# Substitutions in a minibinder against an Actinomycetes pyridoxamine 5'-phosphate oxidase N-terminal domain-containing protein

Target sequence: MEDNTWTPPISPGKKALPEEVGLWLEARACPTVATVEPDGRPQLSVVWAHCTAQDVLFATVRGRRKYDNIVRNPHVTVLISPPDDQDHYVEIRGTAQIEGDGRELIDLLHERHRGTRPYPWDGPDDERVVVRVVPDRILVFHG

Starting minibinder: QRFWEIEIINVRKPDEVETFVVPAPPIDDPEERITEAALAVQAAFRARRARGDPLPADPDDFDIRVRLIGQ

Modelled complex:
């Protein structure tokens, strides 16, 4: 561990994302998220996503397969590449946290990807949630 | 030779399954297997886009199954 007086004590969620991740998400890249099935096999999803300087955020519905997998095993992998360049990608291995009401996030994402809001497809009983992916390991690959 | 078989299933239209088969390198490491599966999914969606197929209205509606198949 490198001693750094500016860096706070160990906090796994404090790694900064590579700046290109935010640029790619603003350019409407759709990440692939892998969650862990009960038998250990990966279950994959493509999502709309947003990010902070440190974390990746997406919205799903309580009870979807990825939601149930995350509740059981929060380890996830996120792979992000630019929409038109498959030789360059960022892989994030992280821990997913279920947070709060995801309606504002899915509306933002729908507006980014489709040009309108609100997101029109949730039913009255759908509970939209935020999934925050806190990176444990970040890998950048150049093809 | 091993391949990834990728099935893309719209949970709202479960009879409409798209299947892609892409080459896979030999992979013994479970973490690298997940990475390779994710890359294969990205390649499949890129192929859909290249054909002019639009992305779905809500990608959260897709359940994607991958399995390693061999010959």
């Amino acid at each position: 561990m490198e001693d750094n007086t500016w860096t706070p004590p160990i906090s796994p969620g404090k790694k900064a994302l590579p700046e290109e991740v935010g640029l790619w998400l603003e350019a409407r890249a759709c990440p692939t998220v892998a969650t862990v099935e009960p038998d250990g096999r990966p279950q994959l999803s493509v999502v709309w996503a947003h990010c902070t300087a440190q974390d990746v955020l997406f919205a799903t519905v309580r009870g979807r397969r990825k939601y149930d997998n995350i509740v059981r095993n929060p380890h996830v992998t996120v792979l992000i590449s630019p929409p038109d360049d498959q030789d360059h990608y960022v892989e994030i291995r992280g821990t997913a946290q279920i947070e709060g009401d995801g309606r504002e996030l899915i509306d933002l994402l729908h507006e980014r990807h489709r040009g309108t809001r609100p997101y029109p497809w949730d039913g009255p009983d759908d509970e939209r949630v935020v999934v925050r992916v806190v990176p444990d390991r970040i890998l950048v690959f150049h093809g | 030779q091993r391949f990834w078989e990728i099935e893309i299933i719209n949970v709202r239209k479960p009879d409409e399954v798209e299947t892609f088969v892409v080459p896979a390198p030999p992979i013994d490491d479970p973490e690298e297997r997940i990475t390779e599966a994710a890359l294969a999914v990205q390649a499949a969606f890129r192929a859909r886009r290249a054909r002019g197929d639009p992305l779905p209205a809500d990608p959260d509606d897709f359940d994607i199954r991958v399995r390693l198949i061999g010959q």

All structures and binding effects described here are predicted by computation, not measured at the bench.

## Trial 1: p.Asp61Gln

At first pass, p.Asp61Gln looks neutral for predicted binding. The binder's loop residue Asp61 forms a salt bridge with target Arg64, whereas glutamine only grazes target Tyr119 and Trp121. That bridge appears dispensable. The starting design remains the current lead.

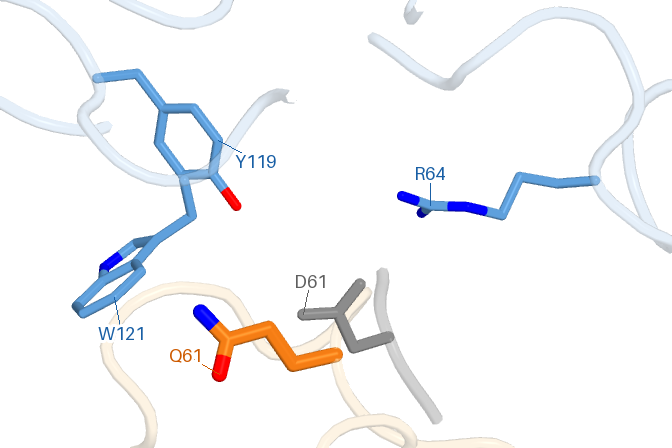
p.Asp61Gln, with the old side chain in gray, the new one in orange, and target Arg64, Tyr119 and Trp121 in blue. Here and below, any dashes link polar atoms that lie close in one sampled model; the discussion ignores those that don't recur across predictions.

## Trial 2: p.Asp61Thr

Under p.Asp61Thr, predicted affinity holds steady. Threonine makes only glancing contact with target Arg64, so a second neutral residue gives up the salt bridge at no evident cost. It is not kept.

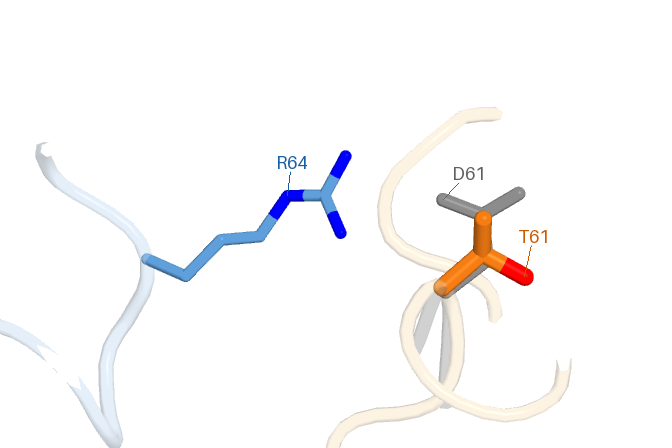
p.Asp61Thr beside target Arg64.

## Trial 3: p.Ala37Asp

With p.Ala37Asp, modelled engagement is comparable to the current lead. Ala37, in the binder's first helix, just reaches target Leu44, and aspartate packs against it. A carboxylate is a poor partner for leucine, which may be why the closer contact earns nothing. Alanine stays.

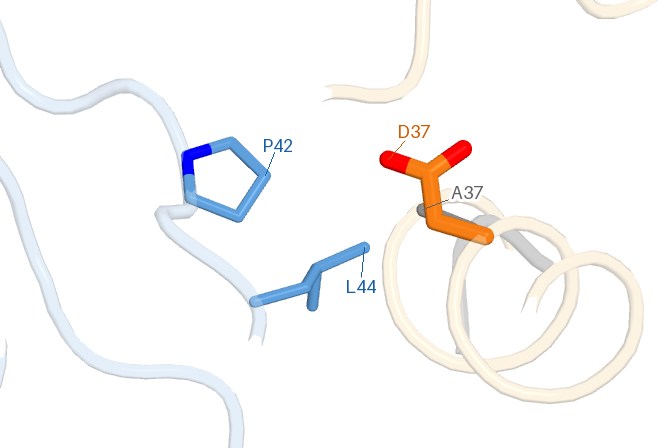
p.Ala37Asp near target Pro42 and Leu44.

## Trial 4: p.Thr35Asp + p.Asp60Tyr

The pair p.Thr35Asp + p.Asp60Tyr seems to hurt predicted binding. Thr35, in the binder's first helix, hydrogen-bonds to target Glu91 and Arg93; aspartate loses those bonds and puts a negative charge beside Glu91. In the binder's loop, Asp60 forms salt bridges with target Arg64, Lys66 and Arg128. Tyrosine trades these for packing on target Val47 and Ala59 and a hydrogen bond to the Ala59 backbone. Either change could be responsible, and both are dropped.

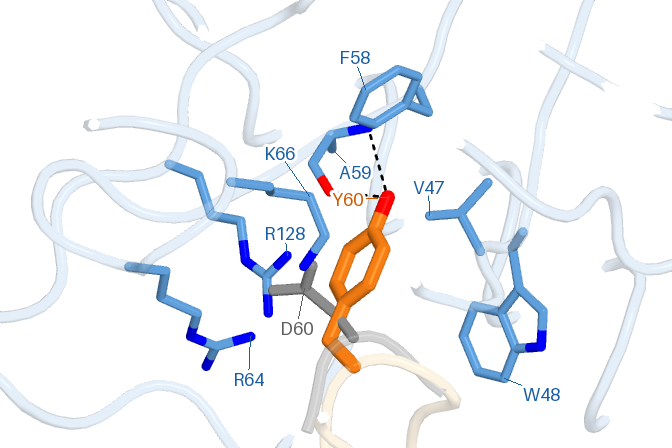
p.Asp60Tyr among target Val47, Ala59, Arg64, Lys66 and Arg128.

## Trial 5: p.Asp60Glu

Computed affinity is essentially unchanged under p.Asp60Glu. Glutamate loses the hydrogen bonds to target Thr60 and Arg64 but retains the salt bridges with Arg64, Lys66 and Arg128. This basic cluster seems to care more about charge than side-chain length. Asp60 stays.

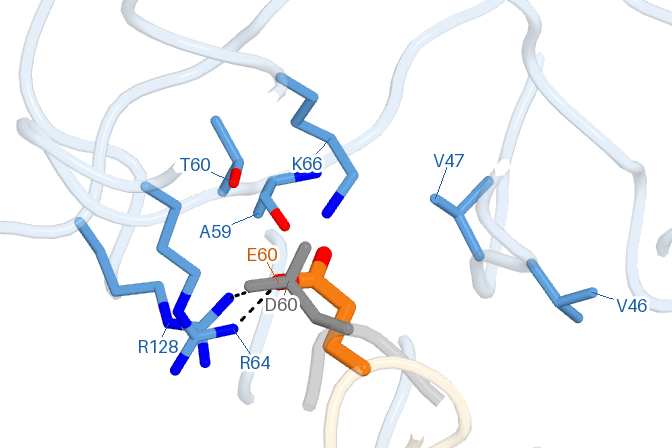
p.Asp60Glu with target Thr60, Arg64, Lys66 and Arg128.

## Trial 6: p.Arg65Tyr

With p.Arg65Tyr, modelled engagement improves. Arg65, on the binder's third strand, sits close to the target's own Arg65. Tyrosine removes that like-charge pairing and packs on target Gln43. Relief of repulsion plausibly contributes, even though binder Asp63 loses its salt bridge to the same target arginine. This design becomes the current lead.

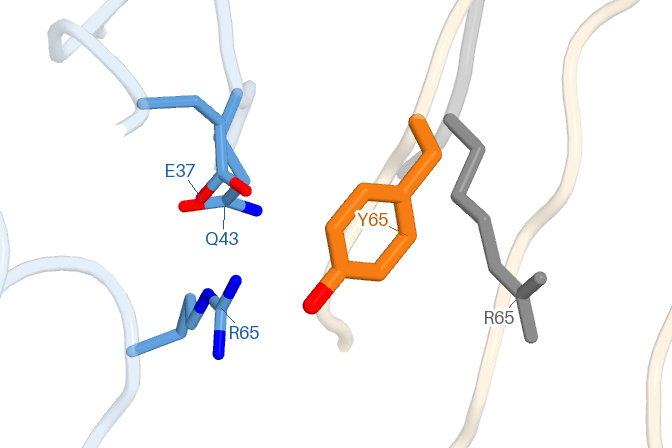
p.Arg65Tyr near target Glu37, Gln43 and Arg65.

## Trial 7: p.Asp60His

Predicted binding appears to suffer from p.Asp60His. Histidine lies only loosely against target Arg64, Lys66 and Arg128, and aspartate's salt bridges and hydrogen bonds are gone. Taken with the tolerated glutamate and the weaker tyrosine-containing pair, this argues for an acid at position 60. Histidine is discarded.

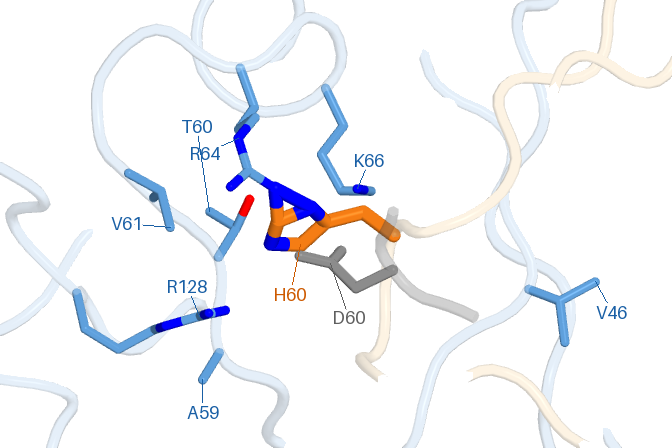
p.Asp60His among target Val46, Thr60, Arg64, Lys66 and Arg128.

## Trial 8: p.Glu31Gln

Under p.Glu31Gln, predicted affinity goes up. Glu31, in the binder's first helix, forms salt bridges with target Arg93 and Arg137. Glutamine gives these up, still packs on Arg93, and hydrogen-bonds to target His75 and Thr77. An amide can donate as well as accept hydrogen bonds and is cheaper to desolvate, which may outweigh the lost ion pairs. Gln31 joins the current lead.

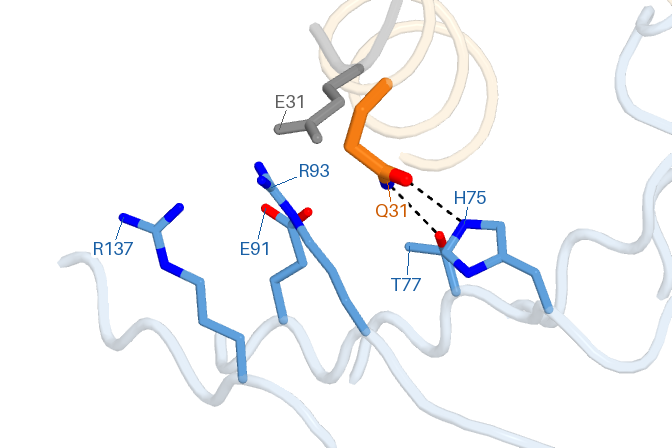
p.Glu31Gln with target His75, Thr77, Arg93 and Arg137.

## Trial 9: p.Pro56Ala

Modelled engagement is stronger with p.Pro56Ala. The binder's loop proline only brushes target Arg114, and alanine has no persistent target contact, so direct contacts do not explain the gain. A freer loop may settle differently: binder Asp60 takes over from Asp58 in hydrogen-bonding to target Tyr119. Ala56 is carried forward.

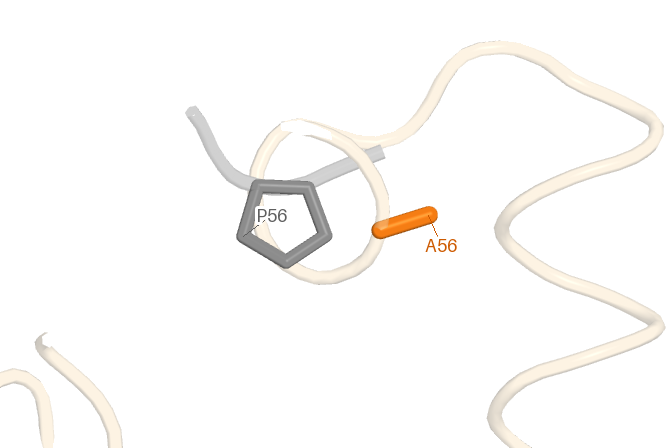
p.Pro56Ala, with no target residue near enough to draw.

## Trial 10: p.Ala43Arg

For predicted binding, p.Ala43Arg seems neutral. At this position in the binder's first helix, alanine and arginine alike only skim target Gln86. The longer side chain finds no new partner and is not kept.

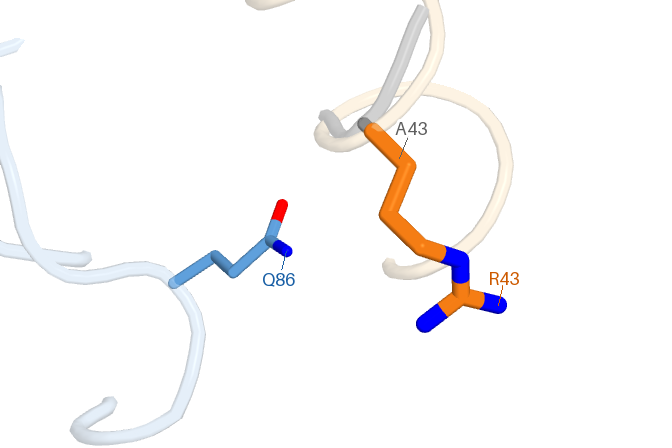
p.Ala43Arg beside target Gln86.

## Trial 11: p.Leu39Ile

Expected affinity holds level under p.Leu39Ile. From the binder's first helix, both isomers pack on target Leu79 and Tyr89, so this hydrophobic patch appears to accept either branching pattern. Leucine stays.

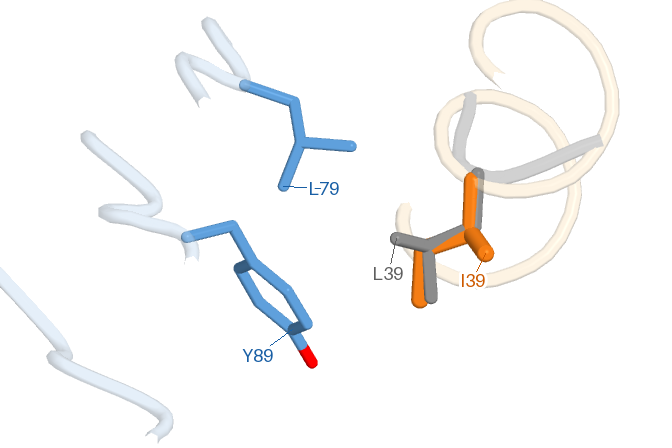
p.Leu39Ile against target Leu79 and Tyr89.

## Trial 12: p.Gln42Leu

With p.Gln42Leu, computed engagement matches the current lead. Gln42, in the same binder helix, hydrogen-bonds to target Thr32 and the backbone of Cys30, whereas leucine makes only light contact with Thr32 and Ser81. A new hydrogen bond from binder Arg46 to target Ser81 may compensate. Glutamine stays.

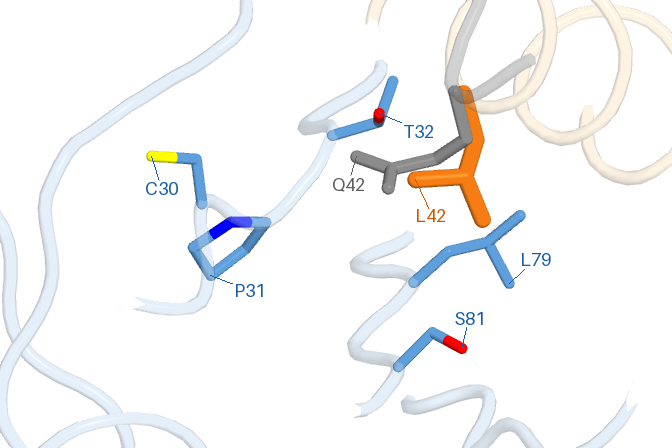
p.Gln42Leu among target Cys30, Thr32, Leu79 and Ser81.

## Trial 13: p.Phe62Trp

Predicted binding looks weaker with p.Phe62Trp. Phe62, on the binder's third strand, is at the fringe of target Leu44 and Ser45, and tryptophan only grazes Ser45. So small a contact change does not account for the loss; the larger ring might disturb the binder's own packing. It is dropped.

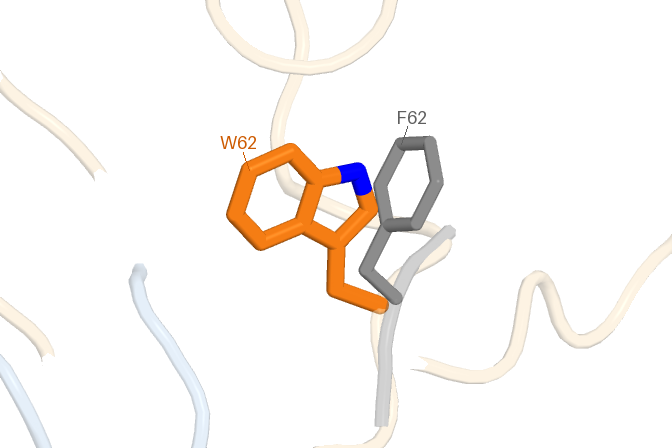
p.Phe62Trp, with no target residue close enough to show.

## Trial 14: p.Val66Ile

Under p.Val66Ile, modelled affinity stays about the same. Both β-branched residues suit the binder's third strand, and both pack on target Leu44. The extra carbon brings no evident benefit, so valine stays.

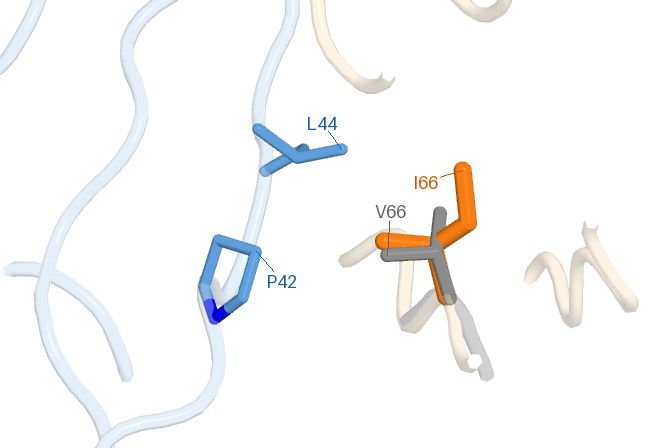
p.Val66Ile near target Pro42 and Leu44.

## Trial 15: p.Asp58Pro

With p.Asp58Pro, predicted engagement is reduced. In the current lead, the binder's loop residue Asp58 only brushes target Arg114 and Trp121. Proline packs on target Tyr119 and Trp121, but binder Asp60 loses its hydrogen bond to Tyr119. Proline's backbone constraint may cost more than its packing returns. Aspartate stays.

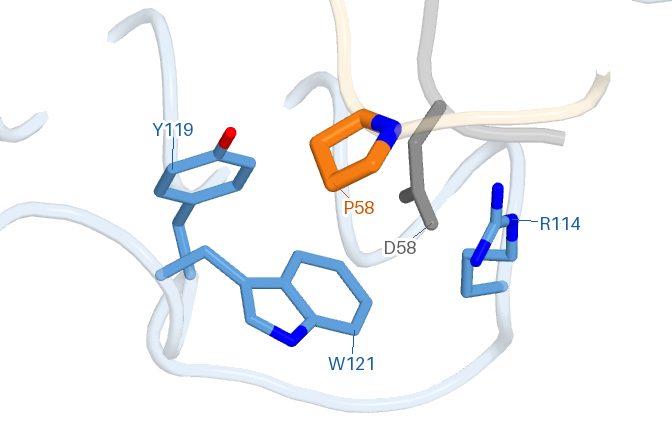
p.Asp58Pro with target Arg114, Tyr119 and Trp121.

## Trial 16: p.Ala37Ser + p.Asp61Gln

Together, p.Ala37Ser + p.Asp61Gln seem to help predicted binding. Binder Ser37 lies lightly against target Pro42 as well as Leu44. Binder Gln61 exchanges the salt bridge with target Arg64 for a hydrogen bond to Tyr119. Binder Asp58 also regains its hold on Tyr119, and binder Arg12 pairs with target Asp126. Gln61 was neutral alone, but in the starting design, so neither substitution can take the credit. Both enter the current lead.

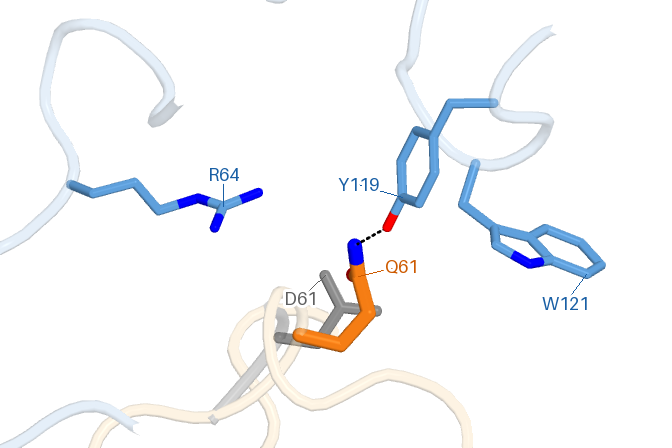
p.Asp61Gln amid target Arg64, Tyr119 and Trp121.

## Trial 17: p.Arg46His + p.Val66Trp

Under p.Arg46His + p.Val66Trp, predicted affinity falls sharply. Arg46, in the binder's first helix, hydrogen-bonds to the backbone of target Pro82 and packs on Gln86; the shorter histidine engages only Gln86. Binder Trp66 keeps valine's packing on target Leu44 and adds a backbone hydrogen bond there, but loses Pro42. Lost reach at 46 or excess bulk at 66 could be the cause, and the pair does not separate them. Both are discarded.

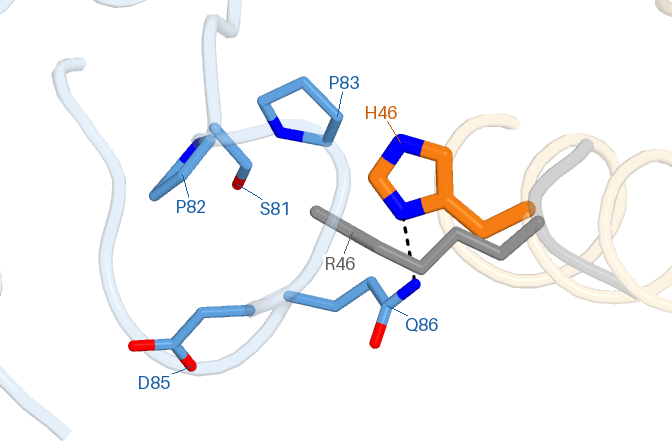
p.Arg46His near target Ser81, Pro82 and Gln86.

## Trial 18: p.Arg12Ile + p.Asp58Phe

With p.Arg12Ile + p.Asp58Phe, modelled engagement is on a par with the current lead. Isoleucine removes the binder loop's salt bridge to target Asp126 and its hydrogen bond to the Trp121 backbone, but also a like-charge approach to target Arg64. Binder Phe58 replaces aspartate's contacts with target Tyr119 by packing on Arg114, Pro120 and Trp121. Gains and losses may cancel, and neither substitution is kept.

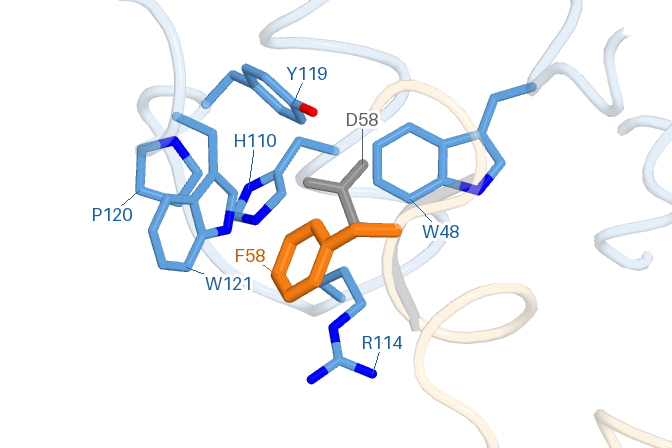
p.Asp58Phe among target Arg114, Tyr119, Pro120 and Trp121.

## The final design

The best design is the one from trial 16, carrying p.Glu31Gln + p.Ala37Ser + p.Pro56Ala + p.Asp61Gln + p.Arg65Tyr. It is predicted to bind far better than the starting design, and its interface is modelled with confidence.

Final sequence: QRFWEIEIINVRKPDEVETFVVPAPPIDDPQERITESALAVQAAFRARRARGDPLAADPDQFDIYVRLIGQ

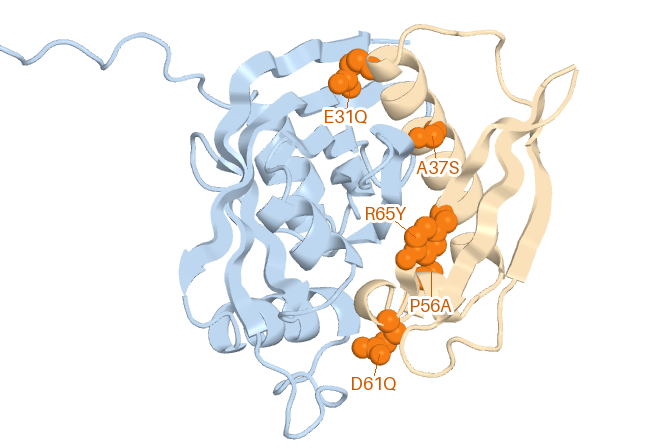
The final complex, with the target in pale blue, the binder in pale orange, and side chains that differ from the start as orange spheres.

## What this target wants from a binder

The predictions favor a helix that lays nonpolar side chains on the target's sheet. Binder Ile34, Ala38, Leu39, Val41 and Phe45 cover target Thr32, Pro42, Leu44, Val46, Thr77, Leu79 and Tyr89. Of these binder positions only 39 was varied, and it accepts isoleucine. Around them, neutral glutamine is preferred to glutamate at 31, Thr35 hydrogen-bonds to target Glu91, and Arg46 and Arg49 reach the target backbone. Position 42 tolerates glutamine or leucine.

On the binder's third strand, Ile64 pairs backbone to backbone with target Leu44. The models favor tyrosine over arginine at 65, phenylalanine over tryptophan at 62, and valine or isoleucine at 66.

In the binder's loop, the clearest predicted need is an acid at 60, facing the basic cluster around target Arg64 and Arg128. Position 61 needs no charge, and alanine does better than proline at 56. Pro59 packs on target Val46 and Trp48, while Asp58 and Gln61 hydrogen-bond to Tyr119.

The predictions argue against a positive charge facing target Arg65, loss of the acid at 60, proline at 58 and tryptophan at 62. Aspartate at 35, histidine at 46 and tryptophan at 66 also merit caution, although each appears only within a pair predicted to weaken binding.